An arginine projects from a helix of the target, an acylphosphatase from Lactobacillales, into a site it shares with two tyrosines and a loop of mostly small residues. The binder was a 64-residue minibinder that met this site with two helices. All structures and binding effects described here came from computation rather than measurement.

Target sequence: MKAVHMNASGQVQAVGFRYTTKLLADRLKVTGWVKNNPDGTVEIEAQAPDAVLDQFIDGVKASPSPSGRVNKLTVKSIPLFEGQDFIVKY

Starting binder: SNMTLEEQMKRLGALFRIAERRLAAAEGRDPEAAAKYRRILGFIAMIDDYLERAFEERDKRRNQ

At the start, target Arg18 formed salt bridges with Asp48, Asp49 and Glu52 on the binder's second helix, which also contacted target Tyr19 and Tyr90. The first helix lay against the target loop around Ala14. Each mutant was made from, and compared with, the best design up to that point, called the parent sequence.

## Mutant 1

Phe16Tyr + Asp49Glu + Glu56Ile ranked worse. Binder Phe16 had rested on target Gln13 and Ala14, Asp49 had paired with target Arg18, and Glu56 had hydrogen-bonded to target Tyr90. A longer acid at 49 may have misaligned the salt bridge, but the mutant could not be placed reliably and no single change could be blamed.

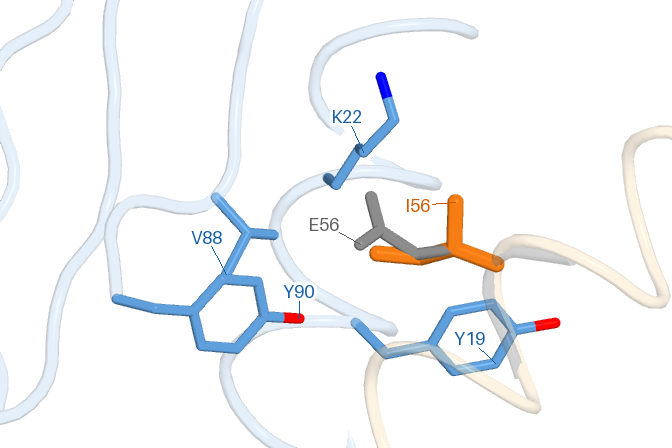
Glu56Ile beside target Tyr19, Lys22, Val88 and Tyr90, with the old side chain gray, the new one orange and target residues blue. Dashes in these pictures mark polar contacts in a single prediction; the description keeps to bonds found in a majority of the models.

## Mutant 2

With Phe16Tyr + Asp48His + Asp49Pro, predicted binding was far weaker, and the bound arrangement was uncertain. Both binder aspartates had paired with target Arg18, and Asp48 had also hydrogen-bonded to target Asn36 and the Ala14 backbone. Losing two charges while putting proline into a helix probably undermined this anchor.

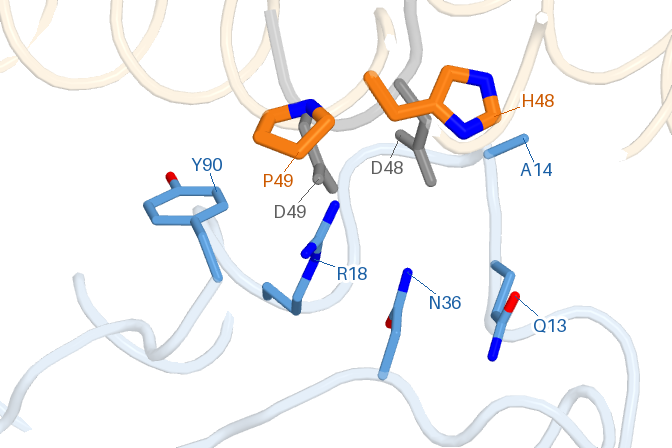
Asp48His + Asp49Pro overlaid on the parent's pose, with target Gln13, Ala14, Arg18, Asn36 and Tyr90.

## Mutant 3

Gly13Val + Glu52Ala was far inferior by the score and gave no dependable complex. Binder Gly13 had grazed target Ala14, where valine may have lacked room. Alanine at 52 could not reproduce the glutamate's salt bridge or its hydrogen bonds to the target backbone at Phe17 and Tyr19. Either change could have been responsible.

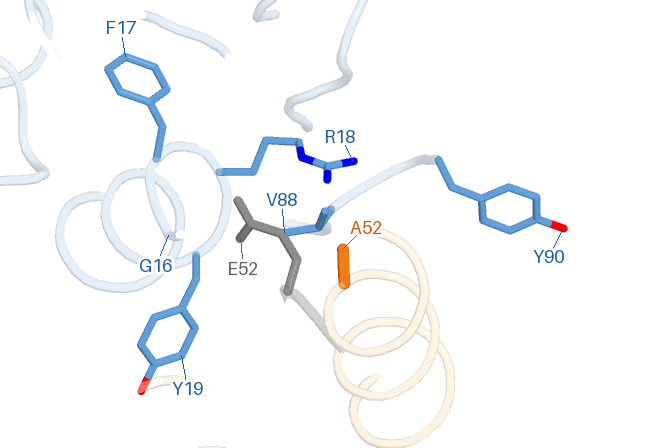
Glu52Ala among target Gly16, Phe17, Arg18, Tyr19, Val88 and Tyr90.

## Mutant 4

Arg53Val decreased predicted affinity sharply. Arg53, on the binder's second helix, had lain against target Tyr90 and hydrogen-bonded to it through the binder backbone. Short, branched valine may have covered the ring poorly or destabilized the helix, though the modelled placement was too uncertain to tell.

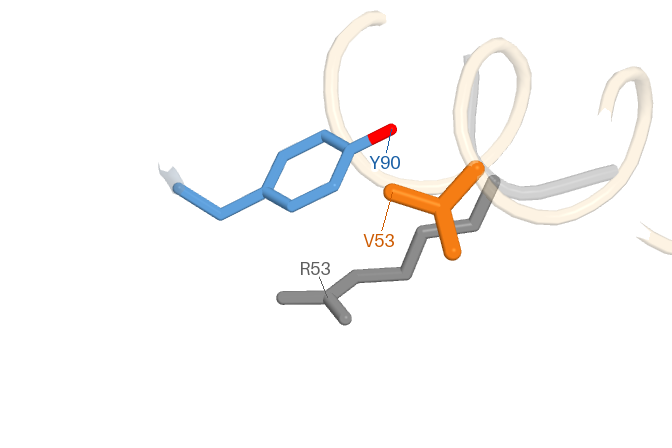
Arg53Val overlaid on the parent's pose, next to target Tyr90.

## Mutant 5

The Phe55Ile mutant was predicted to bind more weakly. Binder Phe55, late in the second helix, had leaned on target Tyr19. No reliable structure emerged, but isoleucine, which branches close to the backbone, may have fitted that ring less well.

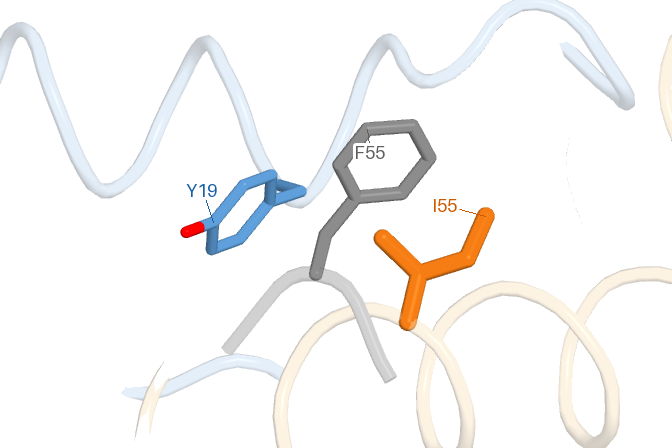
Phe55Ile beside target Tyr19.

## Mutant 6

Met9Asp + Arg53Leu + Glu56Lys ranked far worse, without a settled binding geometry. Binder Met9 had covered target Ala14, Val15 and Gly16, a largely nonpolar patch likely to suit aspartate poorly. The other changes replaced two partners of target Tyr90, so the loss may have had several sources.

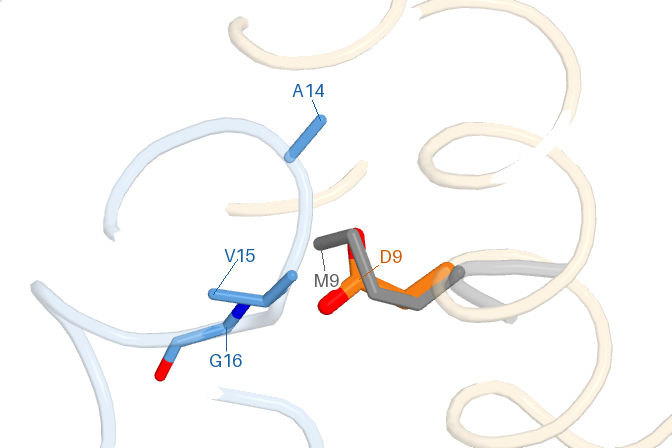
Met9Asp overlaid on the parent's pose, with target Ala14, Val15 and Gly16.

## Mutant 7

For Arg53Met, predicted binding was much weaker, and the complex could not be modelled with confidence. Methionine is long and favors helices, so valine's shape seemed an incomplete explanation for mutant 4. Arginine's charge or flat guanidinium group may have mattered beside Tyr90, the target's last residue.

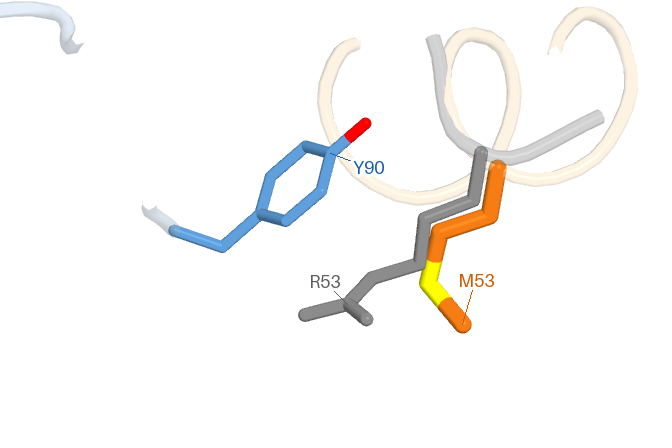
Arg53Met overlaid on the parent's pose, beside target Tyr90.

## Mutant 8

Glu52Ile ranked about level with the parent sequence and was not kept. Binder position 52 lost its salt bridge and its hydrogen bonds to the target backbone, while isoleucine nestled among target Arg18, Tyr19, Val88 and Tyr90. Nonpolar contact apparently offset the polar losses.

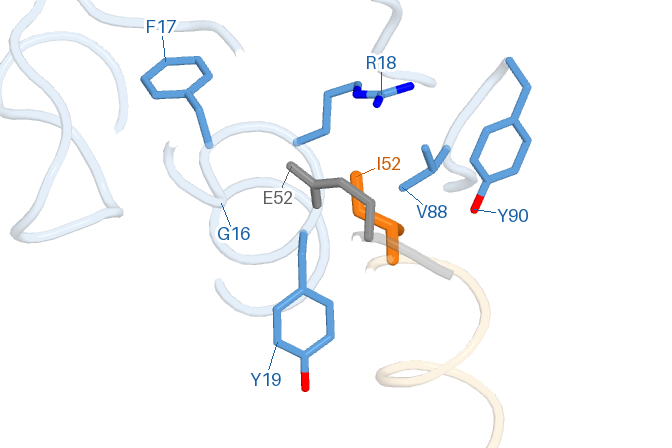
Glu52Ile with target Gly16, Phe17, Arg18, Tyr19, Val88 and Tyr90.

## Mutant 9

Phe16Asp + Glu56Ile was predicted to bind far more tightly and became the parent sequence. Binder Asp16 kept contact with target Ala14 but not Gln13. Ile56 gave up the hydrogen bond to target Tyr90, stayed on Val88 and reached Tyr19 and Lys22, whose ring and hydrocarbon stem plausibly suited a nonpolar partner. Neither change was tested alone, however, and Glu56Ile had also appeared in the lower-ranked mutant 1.

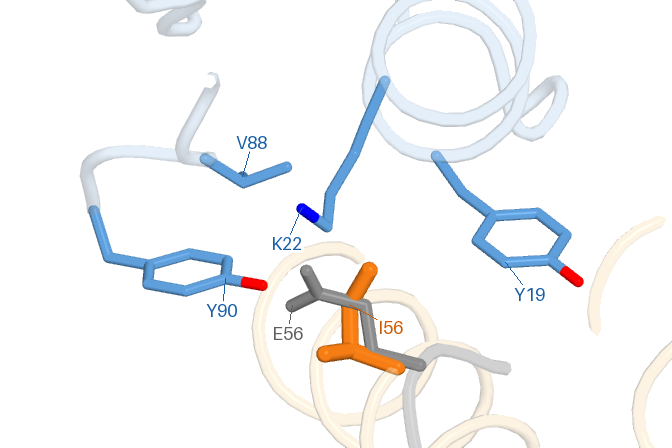
Glu56Ile among target Tyr19, Lys22, Val88 and Tyr90.

## Mutant 10

With Leu12Tyr + Glu52Asp + Asp59Glu, predicted affinity decreased steeply. Binder Leu12 had touched target Ala14, while Glu52 and Asp59 had both hydrogen-bonded to target Tyr19. Tyrosine may have crowded the loop, and acids of altered length may have missed their partners, but there was no trustworthy structure to confirm either idea.

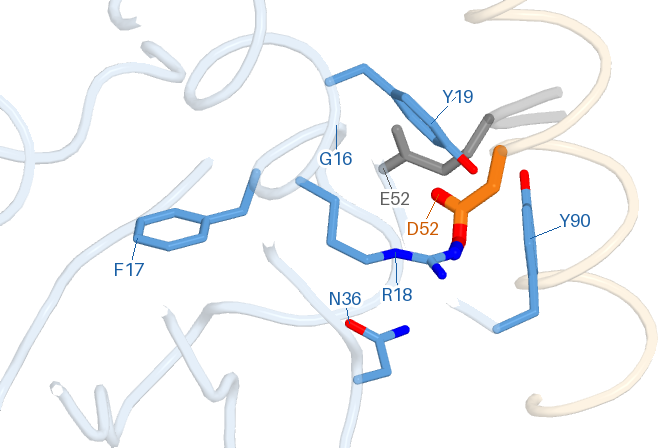
Glu52Asp with target Gly16, Phe17, Arg18, Tyr19, Asn36 and Tyr90.

## Mutant 11

Glu20Lys + Lys36Arg + Phe55Met was superior by the score, and all three changes were carried forward. Binder Lys20 brushed target Gln13 and Gly40, where glutamate had made no lasting contact, and binder position 36 still had no steady partner. Met55 took over the contact with target Tyr19, which gained a hydrogen bond from binder Arg58. Flexible methionine may have made room for that bond, though its contribution was not isolated.

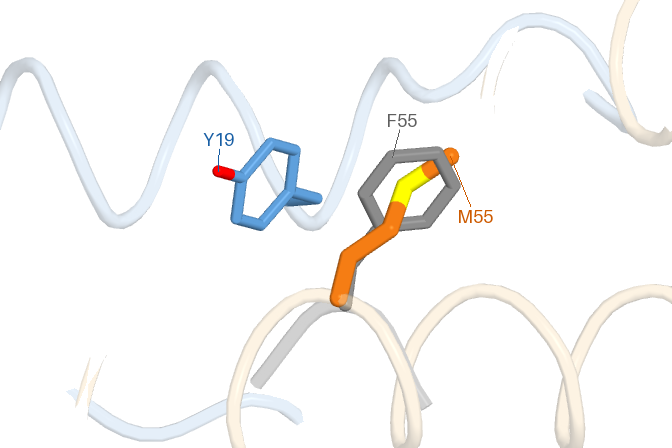
Phe55Met next to target Tyr19.

## Mutant 12

Arg17Met + Glu52His + Asp59Lys gave weaker predicted binding. Binder position 17 only skimmed target Gln11 before and after. His52 hydrogen-bonded to the target backbone but lacked the salt bridge to Arg18. Lys59 shifted to target Leu23, and target Tyr19 lost its hydrogen bonds from binder positions 58 and 59, a likely part of the cost.

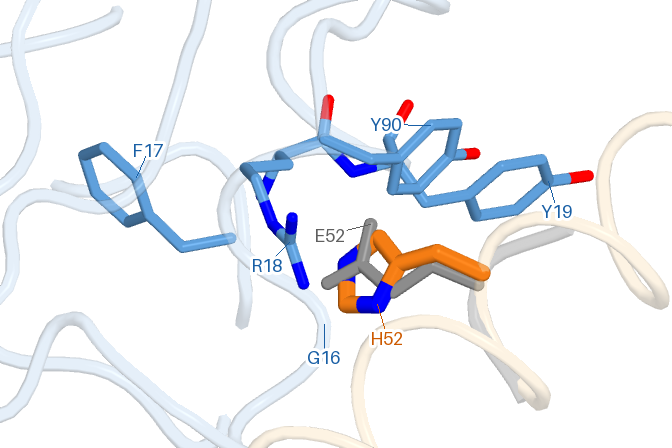
Glu52His with target Gly16, Phe17, Arg18, Tyr19 and Tyr90.

## Mutant 13

Met9Tyr + Asp16Gln ranked far worse. Binder Tyr9 covered target Ala14, Val15 and Gly16 as methionine had, and Gln16 stayed on target Ala14 while adding a hydrogen bond to Gln11. These contacts did not explain the drop.

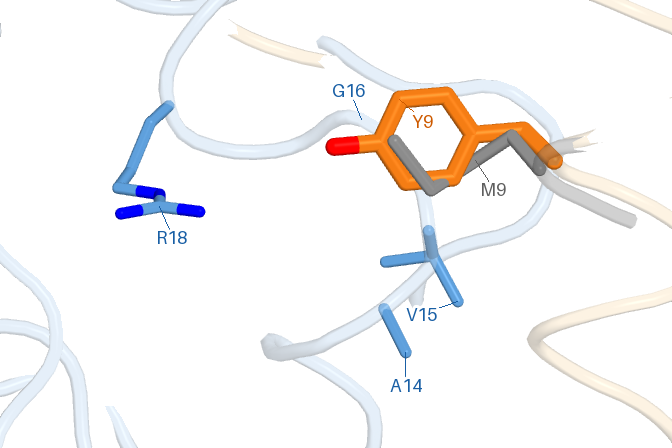
Met9Tyr beside target Ala14, Val15, Gly16 and Arg18.

## Mutant 14

Glu52Met alone was predicted to bind far more weakly. Methionine lay among target Arg18, Tyr19, Val88 and Tyr90 without the glutamate's salt bridge or hydrogen bond, and binder Ile56 lost contact with target Lys22. The new side chain may have disturbed its neighbor's fit.

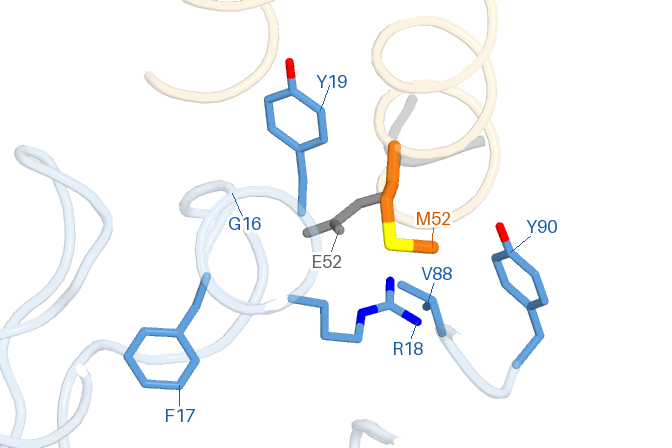
Glu52Met among target Gly16, Phe17, Arg18, Tyr19, Val88 and Tyr90.

## Mutant 15

Met9Leu + Glu52Met left predicted affinity essentially unchanged, and the parent sequence stayed. Binder Leu9 touched target Ala14 and Val15 but no longer Gly16, while Met52 contacted target Gly16, Arg18, Tyr19 and Tyr90, as glutamate had. Relative to mutant 14, leucine recovered the loss, perhaps by letting Met52 settle toward the loop.

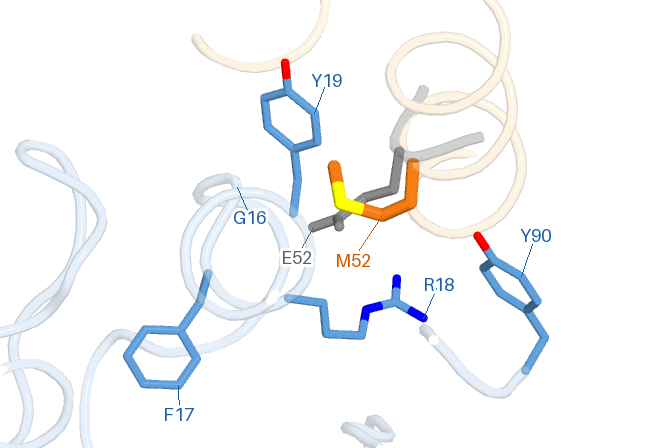
Glu52Met beside target Gly16, Phe17, Arg18, Tyr19 and Tyr90.

## Mutant 16

Glu52Ile, made in the current parent sequence, increased predicted affinity and was kept. Isoleucine gave up the glutamate's polar bonds and its contacts with target Gly16 and Arg18, sitting against Tyr19, Val88 and Tyr90. The same change had been neutral in mutant 8, so it may have benefited from forming a nonpolar cluster with binder Met55 and Ile56.

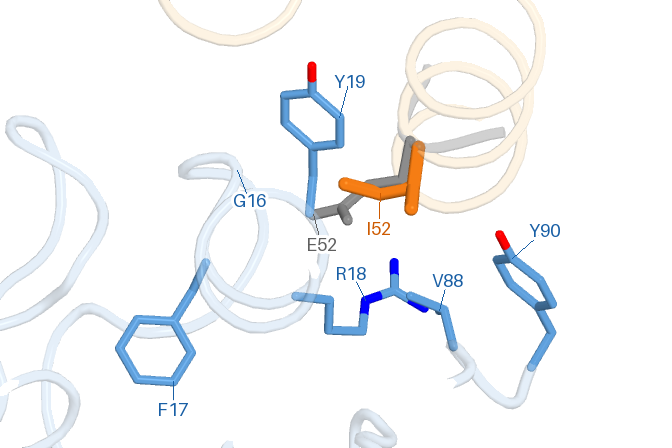
Glu52Ile among target Gly16, Phe17, Arg18, Tyr19, Val88 and Tyr90.

## The final design

Mutant 16 was the best overall and ranked far better than the start, with a confidently predicted interface. It carried Phe16Asp + Glu20Lys + Lys36Arg + Glu52Ile + Phe55Met + Glu56Ile.

Final binder: SNMTLEEQMKRLGALDRIAKRRLAAAEGRDPEAAARYRRILGFIAMIDDYLIRAMIERDKRRNQ

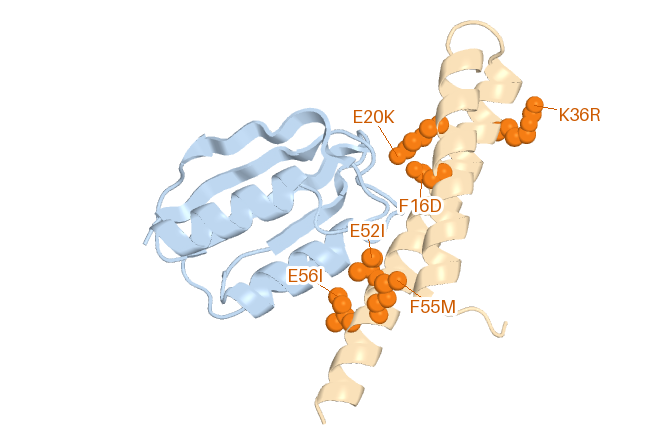
The final complex, with the target pale blue, the binder pale orange and side chains that differ from the start as orange spheres.

## What the target wanted

The predictions favored acids at binder positions 48 and 49 facing target Arg18, and arginine at 53 against target Tyr90. Next to these, they favored isoleucines at 52 and 56 over target Tyr19 and Val88. In the best model, binder Met55 also lay against that tyrosine, with Arg58 and Asp59 supplying hydrogen bonds. On the binder's first helix, nonpolar Met9 and Leu12 and compact Gly13 and Asp16 fitted the loop around target Ala14, with Gly13 making a backbone-to-backbone hydrogen bond.

Single changes argued against valine or methionine at binder position 53, isoleucine at 55, and methionine at 52 while Met9 remained. Combined changes suggested, less firmly, avoiding replacement of the aspartates at 48, 49 and 59, a charge at 9, or extra bulk at 9, 12 and 13. Position 52 did not need its salt bridge, but the predicted value of a nonpolar side chain there depended on both its shape and the rest of the binder.